# Editing a minibinder against a Triticeae F-box associated domain-containing protein

The target was an F-box associated domain-containing protein from Triticeae, and the binder a helical minibinder of 68 residues. All structures and effects described here came from computation, and none from experiment.

Target sequence: PRFDDQSTCYDRSWHAAYSFAYLPTSGLYKVVHVPCHLDRSVYDRVHVITLGEKSWRGVPAGSGARCSLGDNVVSVDGVTYWTTPEADKVMSFDLEHGRFTSIRSLPSVVLSSSKNGGSWHLGDVHGRLAIVFTQLSSAMERTEVWVMQGRTVGQIRWSC

Starting design: PSAEEIEEAFEELFEGGSEEARFLFNLFMRFVRRRAELEGIEEFSEEEFSRALEFLLQLIEQLEEEEQ

Here is the predicted structure of the unmutated complex.
Amino acid sequence: PRFDDQSTCYDRSWHAAYSFAYLPTSGLYKVVHVPCHLDRSVYDRVHVITLGEKSWRGVPAGSGARCSLGDNVVSVDGVTYWTTPEADKVMSFDLEHGRFTSIRSLPSVVLSSSKNGGSWHLGDVHGRLAIVFTQLSSAMERTEVWVMQGRTVGQIRWSC
Amino acid sequence: PSAEEIEEAFEELFEGGSEEARFLFNLFMRFVRRRAELEGIEEFSEEEFSRALEFLLQLIEQLEEEEQ
Repeated sequence: PRFDDQSTCYDRSWHAAYSFAYLPTSGLYKVVHVPCHLDRSVYDRVHVITLGEKSWRGVPAGSGARCSLGDNVVSVDGVTYWTTPEADKVMSFDLEHGRFTSIRSLPSVVLSSSKNGGSWHLGDVHGRLAIVFTQLSSAMERTEVWVMQGRTVGQIRWSC
Repeated sequence: PSAEEIEEAFEELFEGGSEEARFLFNLFMRFVRRRAELEGIEEFSEEEFSRALEFLLQLIEQLEEEEQ
């Protein structure tokens, strides 16, 4: 079974690799699983199951099929998003059309997080994808919330 | 039923459940509350609630079978 093929199913972090989704256009419920196992060279598929189906379907996504550890798989408005371990992009999977894209135009503080001592994760703010960035400086902890502004083709913008 | 009524109704059902069942229940309730907030739903229709419950029970059964 595909659920058990992910050896991290028993790891506490595996809870973050699942996300429920609802497609209002078709009225279907889906669950998406993005592997976040430490040995990432062996995983190249995202798995999806839909109400009424008897088994998971694997969808090829290459190296983009891996999420970083933590709570970083978010489904919003029929699209599932996750971060990759390289922390240089956000992957998106359009559940209605079965298409993957990657979002590399991220806020500059996010792209330089390893150099500035920051960390980030994905979230949902009032039905929009958000990046929550946290940075600990010598005197204080700073949090910024960047919300994705629309999903126009080929261009993603973020505002804080 | 409201998201709170759904959670209350099922809390006892899943309190003594397997680790897999509790995980899926918690994930499901996060999803239900998000949908209620996003769509302004105070009360889910009985049909929609029944379909979502059916789906959750199916997933629990499949996950528990895989962990044998």

The starting design lay against the target with its second and third helices. Binder Phe23, Leu27, Phe28, Phe31, Phe55 and Leu59 covered a largely hydrophobic surface that included target Tyr18, Phe20, Tyr29, Val31 and Ile49. Binder Arg34 formed a salt bridge with target Asp124, binder Arg35 and Glu48 hydrogen-bonded to target Tyr29, and binder Gln58 and Gln62 to the backbone of a target loop. Each round edited the baseline, meaning the best design so far, which at first was this one.

1. Glu37→Asp and Glu39→Gln were modeled together, and they appeared to leave binding unaffected. The helix 2 glutamates had only grazed target His126 and Tyr22, respectively, and their replacements made no lasting contact. Such marginal contacts probably contributed little. The baseline stood.

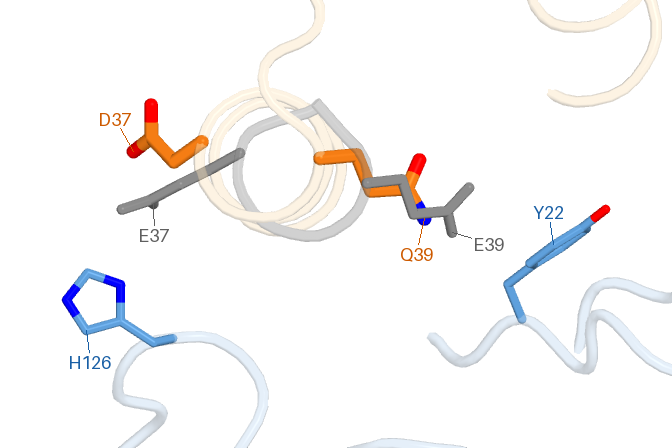
Glu37→Asp and Glu39→Gln near target Tyr22 and His126, with old side chains gray, new ones orange and target residues blue. Each close-up shows one of several predicted models, with close polar atoms joined by dashes; the description keeps to bonds found in a majority of the models.

2. The variant with Glu37→Tyr and Arg51→Leu was predicted to bind about as strongly as the baseline. The tyrosine packed against target His126 and hydrogen-bonded to it. On helix 3, the leucine still touched target Leu51 but could not make the arginine's hydrogen bond to the backbone of target Gly27. Gain and loss may have cancelled, and neither edit was kept.

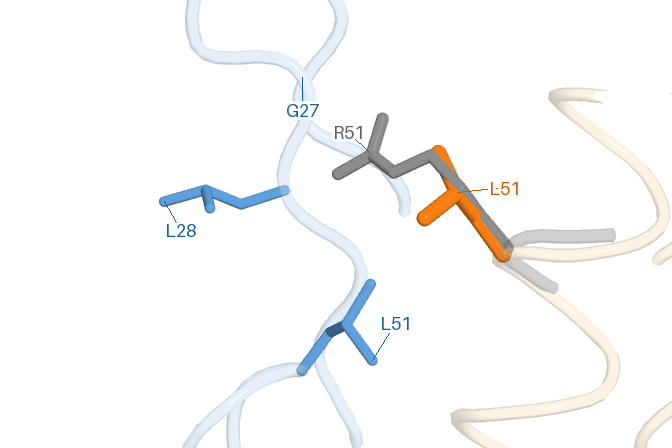
Arg51→Leu beside target Gly27, Leu28 and Leu51.

3. Set against the baseline, the variant with Leu24→Phe, Glu48→Val and Glu67→Leu was predicted to be a weaker binder. It could not be placed reliably on the target, so its contacts were unknown. Valine could not have kept binder Glu48's hydrogen bond to target Tyr29, and phenylalanine added bulk near target Phe20, but the cause remained open.

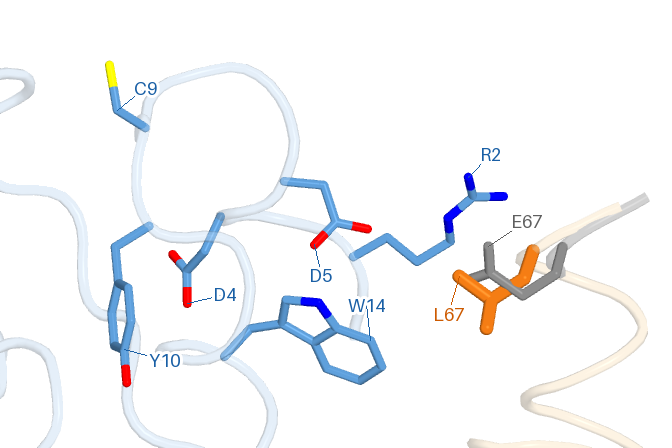
Glu67→Leu with target Arg2, Asp4, Asp5 and Trp14.

4. Upon Phe25→Arg, Ala52→Leu and Glu66→Ala, the complex was predicted to form far more readily. Binder Leu52, on helix 3, offered target Tyr29 more hydrophobic surface than alanine had. Position 25 stayed clear of the target, and position 66 gave up a faint contact with target Arg2 and Phe3. Binder Arg35 and Gln62 gained hydrogen bonds to target Tyr22 and Trp56, respectively. Fuller packing on the tyrosine was a plausible cause, though no edit was tested alone. All three entered the baseline.

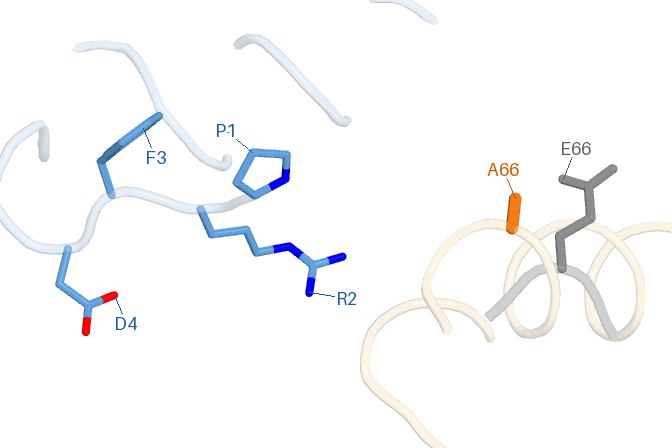
Glu66→Ala beside target Pro1, Arg2, Phe3 and Asp4.

5. Checked in silico, Glu19→Arg with Leu59→Glu looked like a downgrade. Binder Leu59 had packed against target Val31 and Ile49, whereas glutamate hydrogen-bonded to target Tyr18 and Trp56, and the binder shifted. The new arginine also lost the contact with target His15. The added hydrogen bonds probably did not repay the cost of putting a charge in a hydrophobic site.

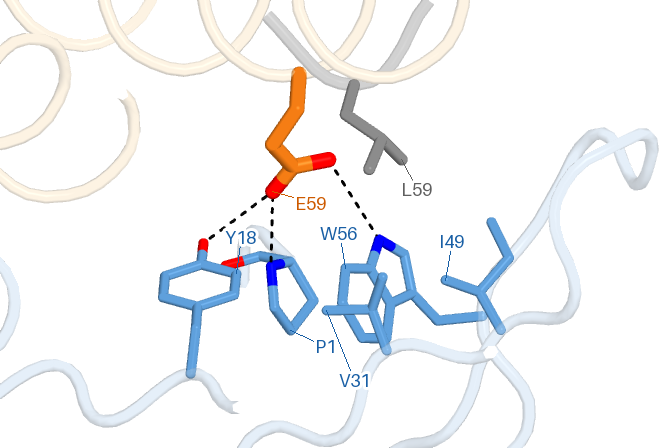
Leu59→Glu among target Tyr18, Val31, Ile49 and Trp56.

6. Per the model, Glu20→Tyr, Leu52→Met and Phe55→Trp probably lowered affinity sharply. Binder Tyr20 only brushed target His15, and Met52 still lay against target Tyr29. The tryptophan reached target Tyr29 and Lys30 but lost the phenylalanine's contact with target Ile49. The larger ring may have fitted poorly, although the other edits could have contributed.

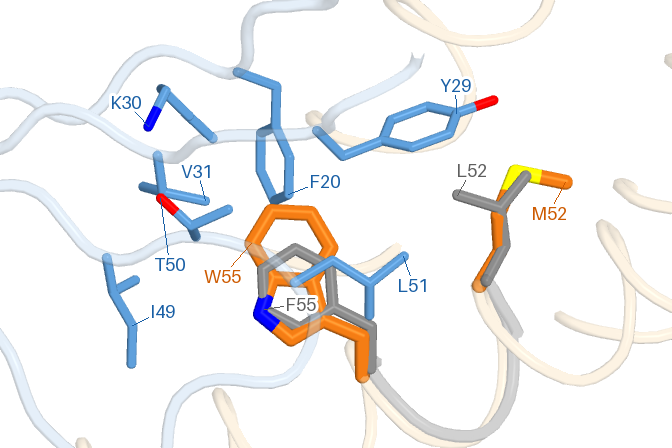
Phe55→Trp and Leu52→Met with target Phe20, Tyr29, Val31 and Ile49.

7. Arg51→Tyr, Gln62→Asp and Glu67→Gln, modeled together, appeared to impair binding severely. No dependable arrangement of the complex emerged, so any explanation was tentative. Binder Gln62 had hydrogen-bonded to target Trp56 and the backbone of target Lys54. Aspartate is shorter and has no side-chain donor, so it may have been unable to take over that role.

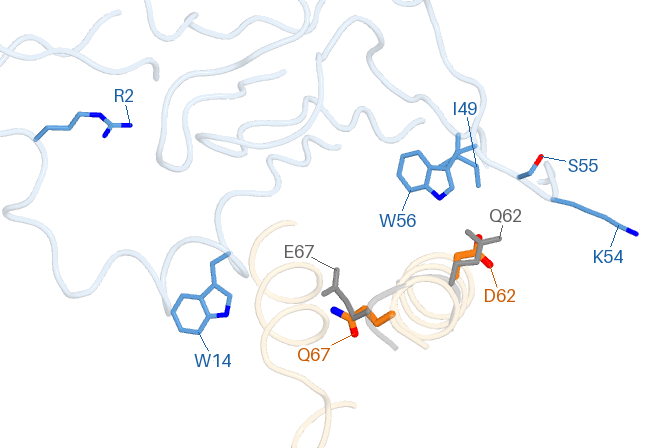
Gln62→Asp and Glu67→Gln with target Arg2, Lys54 and Trp56.

8. The variant with Gly17→Leu, Phe23→Asn and Leu38→Glu was predicted to bind less strongly. Binder position 17, in a loop, touched nothing either way. Asparagine gave up the ring's packing on target His15 and Tyr18. Glutamate traded packing on target His126 and Gly127 for a backbone hydrogen bond to the latter, and brought its negative charge close to target Asp124. Lost packing and repulsion were both plausible costs.

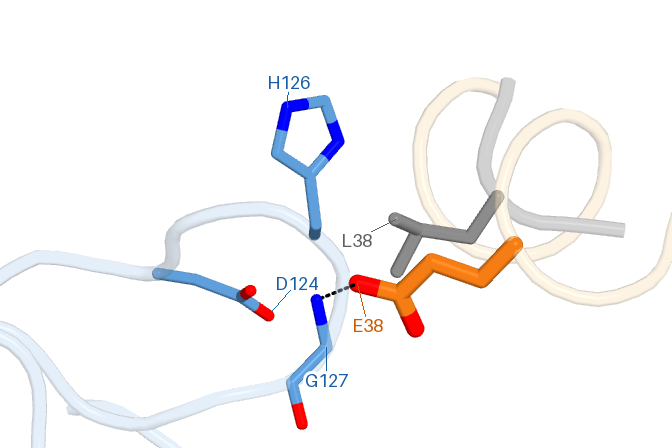
Leu38→Glu near target Asp124, His126 and Gly127.

9. Compared with the baseline, the variant with Leu27→Ala and Ile41→Arg was a stronger predicted binder. On helix 2, leucine had touched target Phe20, while the smaller alanine touched both it and target Tyr18. Binder Glu20 gained packing and a hydrogen bond with that tyrosine, and binder Phe23 reached target Ala16. Removing bulk may have let the helix settle closer. Binder position 41 lay in a loop with no stable target contact, but an indirect effect could not be excluded. Both edits were carried forward.

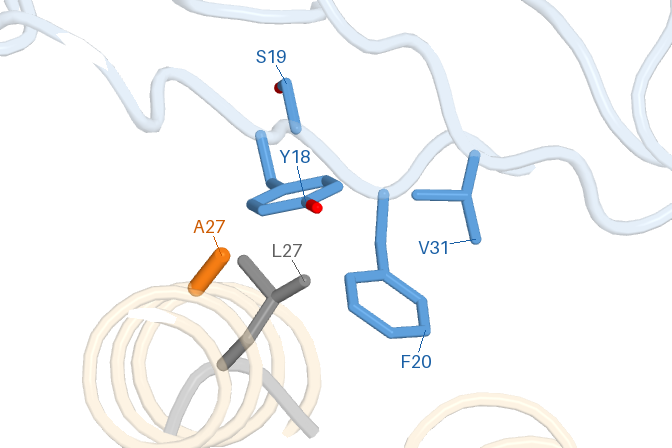
Leu27→Ala against target Tyr18, Ser19, Phe20 and Val31.

10. With Phe55→Tyr and Glu67→Asp, the modeled complex formed far less readily. The tyrosine kept target Leu51 and reached Gly52, but left target Val31, Ile49 and Thr50. Binder position 67 lost only a faint contact with target Arg2. A hydroxyl probably suited the hydrophobic site poorly, and like tryptophan earlier, this enlarged ring lost touch with target Ile49.

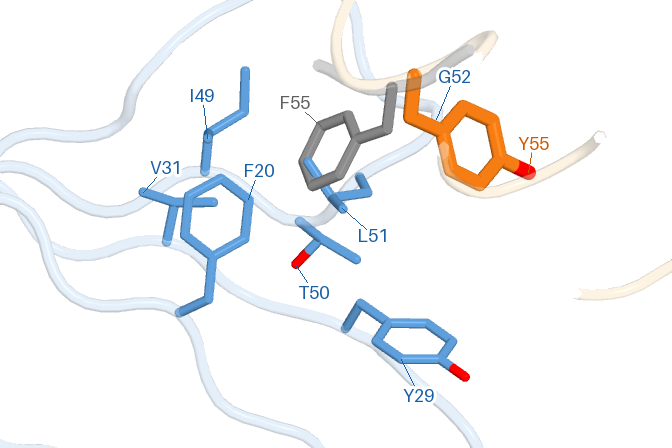
Phe55→Tyr with target Val31, Ile49, Thr50, Leu51 and Gly52.

11. In silico, Arg34→Lys with Glu67→Leu looked like a major downgrade. Lysine preserved the salt bridge and packing with target Asp124, but its backbone hydrogen bond went to target Ser75 instead of Asp124. The leucine made no lasting contact. Arginine's broad guanidinium group may have fitted better, but these modest changes did not explain so large a drop.

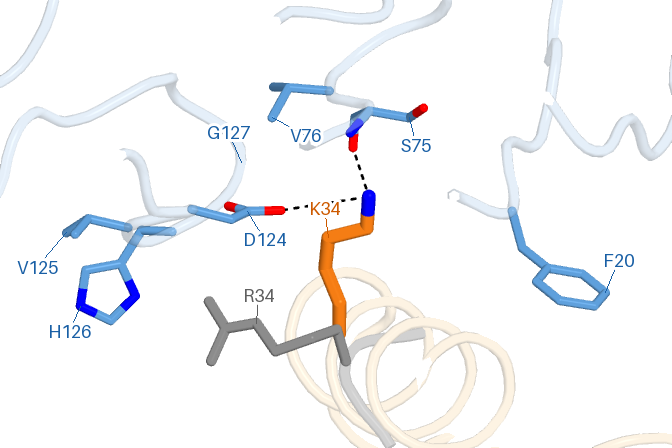
Arg34→Lys near target Ser75, Asp124 and Val125.

12. According to the model, Phe23→Tyr and Arg30→Phe probably reduced affinity. The ring at binder position 23 moved from target Ser13 and Ala16 to Trp14 and His15, hydrogen-bonding to the tryptophan's backbone. Binder Arg30, on helix 2, had formed a salt bridge with target Asp71, whereas phenylalanine merely grazed target Asp124. Losing that charge pair was one likely cost.

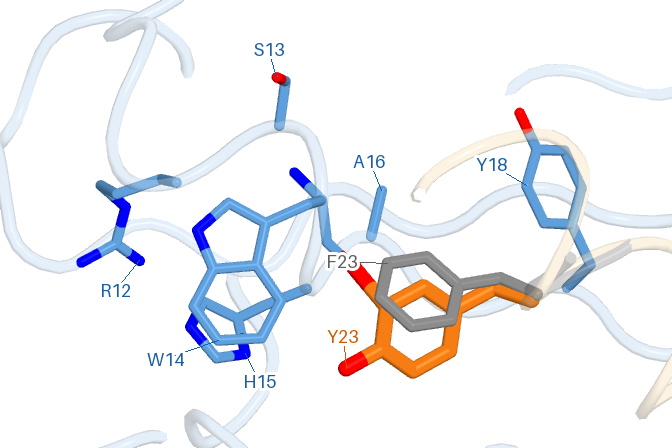
Phe23→Tyr beside target Ser13, Trp14, His15 and Ala16.

13. Arg34→His and Leu38→Ile were modeled next, and they appeared to impair binding. Histidine packed against and hydrogen-bonded to target Asp124 but, being short and mostly neutral, formed no salt bridge. Isoleucine rested on target Gly127, which leucine had only skimmed. That added packing evidently could not make up for what was lost.

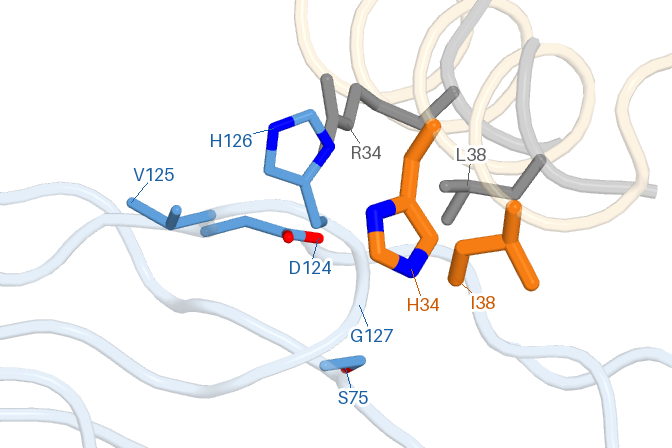
Arg34→His and Leu38→Ile with target Asp124, His126 and Gly127.

14. The variant with Glu20→Gln and Leu38→Gly was predicted to bind more weakly. Binder Glu20 had packed against and hydrogen-bonded to target Tyr18, while glutamine lay on target His15 instead. Glycine removed the light contact with target His126 and Gly127. A carboxylate may have been the better partner for the tyrosine's hydroxyl, and glycine may also have loosened helix 2.

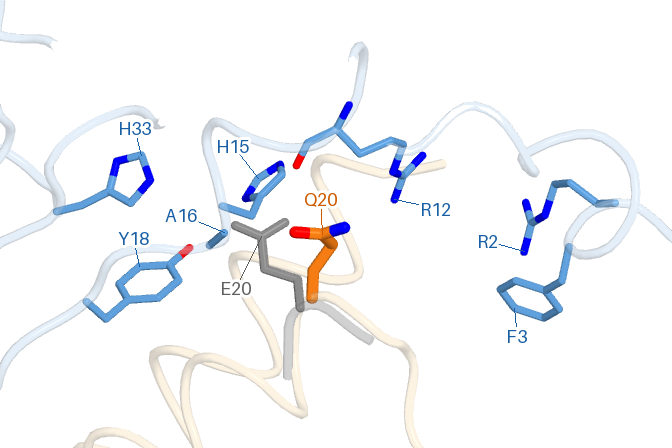
Glu20→Gln with target His15, Ala16 and Tyr18.

15. Against the baseline, the variant with Leu24→Val and Leu63→Ile was predicted to be a weaker binder. Valine packed on target Tyr18 and Phe20 as leucine had, and binder position 63 still only grazed target Tyr18. The contacts offered little explanation, though both new residues are β-branched and suit a helix less well than leucine.

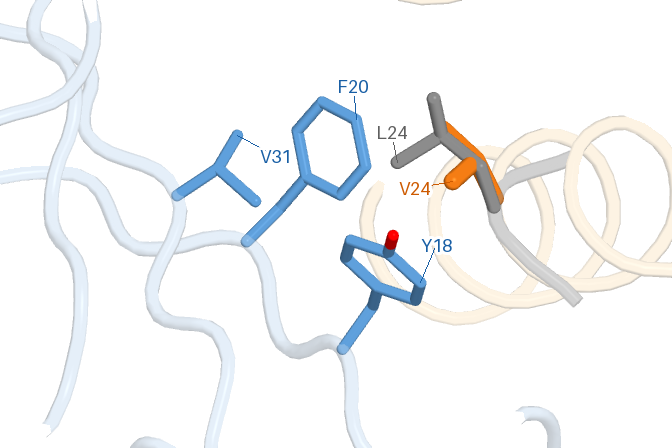
Leu24→Val against target Tyr18, Phe20 and Val31.

16. Upon Ala27→Val and Arg35→Gln, the complex was predicted to form much less readily. Valine touched target Phe20 but not Tyr18, like the earlier leucine, which again suggested limited room. Glutamine kept target Tyr22 but lost the arginine's packing and hydrogen bond with target Tyr29. The salt bridge from binder Arg30 to target Asp71 also disappeared. Either edit could have been responsible.

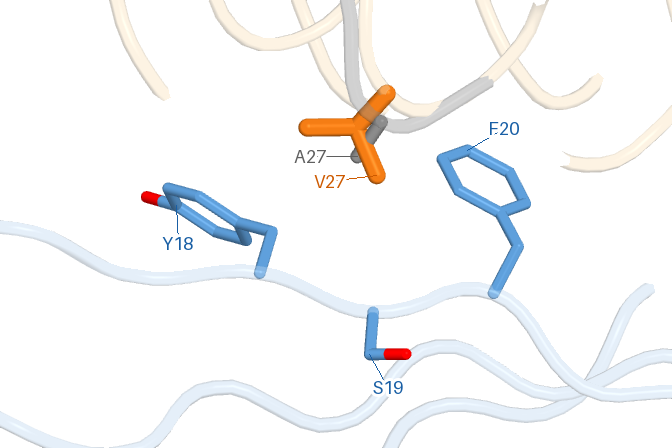
Ala27→Val beside target Tyr18, Ser19 and Phe20.

17. Checked computationally, Arg35→Tyr with Glu48→Gln looked like a step down. Like glutamine before it, tyrosine at binder position 35 touched target Tyr22 but not Tyr29. Binder Gln48 hydrogen-bonded to target Tyr29, which glutamate had only brushed, yet this apparently did not compensate. Arginine's long, flexible chain seemed better suited to spanning both rings.

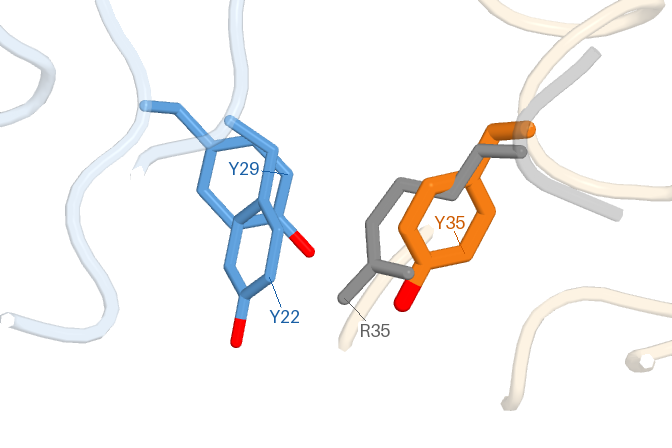
Arg35→Tyr with target Tyr22 and Tyr29.

18. Per the model, Glu11→Asp, Phe23→Arg and Arg34→Ser probably lowered affinity. Binder position 11, on helix 1, stayed off the interface. Binder Arg23 left target Ser13 and Ala16 to pack on target His15 and Tyr18, hydrogen-bonding to the histidine. Serine hydrogen-bonded to target Asp124 without the salt bridge or packing. Either of these interface changes could have caused the loss.

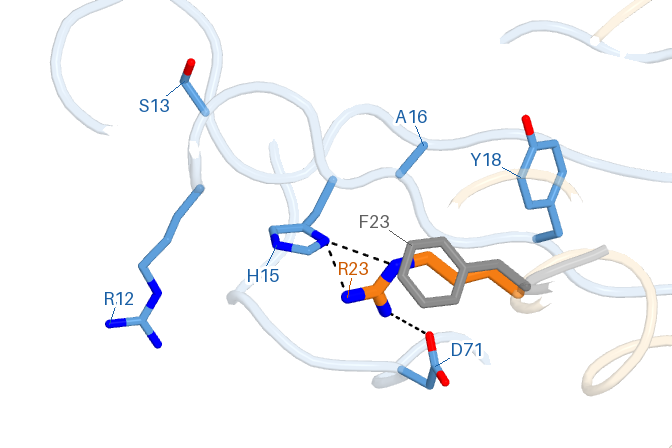
Phe23→Arg among target Ser13, His15, Ala16 and Tyr18.

19. Modeled together, Arg34→Ser, Leu63→Ile and Glu67→Leu appeared to weaken binding. Serine again offered target Asp124 only a hydrogen bond. Isoleucine packed more firmly on target Tyr18, and the new leucine made no lasting contact. Giving up the arginine was a plausible cause, but both accompanying edits had also appeared in other variants predicted to be weaker. The baseline stood.

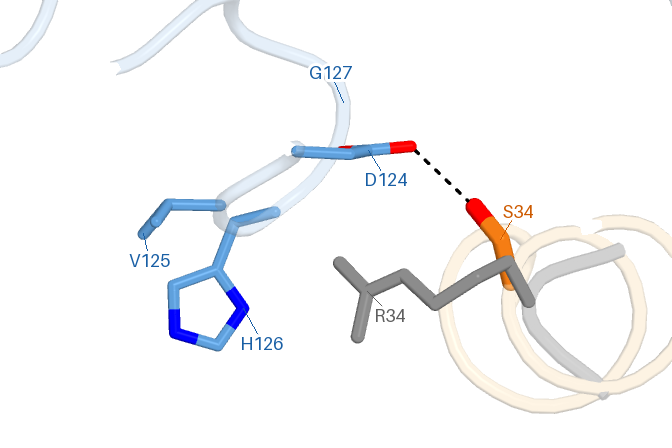
Arg34→Ser near target Asp124, Val125, His126 and Gly127.

The best design was the baseline from round 9, carrying Phe25→Arg, Leu27→Ala, Ile41→Arg, Ala52→Leu and Glu66→Ala. It was predicted to bind far more strongly than the starting design, and its interface was modeled with confidence.

Final design: PSAEEIEEAFEELFEGGSEEARFLRNAFMRFVRRRAELEGREEFSEEEFSRLLEFLLQLIEQLEEAEQ

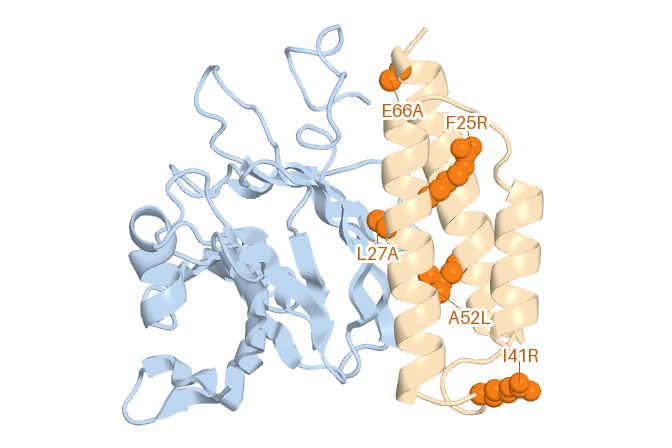
The whole final complex, with the target pale blue, the binder pale orange and side chains that differ from the start as orange spheres.

What the predictions favored against this target was a closely fitted hydrophobic center, although edits always came in groups, so each preference is an inference. On helix 2, binder Leu24 and a small Ala27 lay against target Tyr18 and Phe20. Binder Phe28 and Phe31, never edited, also covered target Phe20, and binder Phe23 met the nearby loop. On helix 3, the predictions favored leucine at 52 against target Tyr29, phenylalanine at 55 against target Val31, Ile49 and Leu51, and leucine at 59 against target Ile49 and Trp56.

Around that center, they favored long polar side chains on the binder: Arg30 for target Asp71, Arg34 for target Asp124, Arg35 for target Tyr22 and Tyr29, Glu20 for target Tyr18, and Gln58 and Gln62 for the backbone of target Glu53 and Lys54. They disfavored extra bulk at binder positions 27 and 55, a negative charge at 38 or 59, and every replacement tried for binder Phe23, Arg34 and Arg35, even the conservative ones. New hydrogen bonds generally did not make up for lost packing or a lost salt bridge.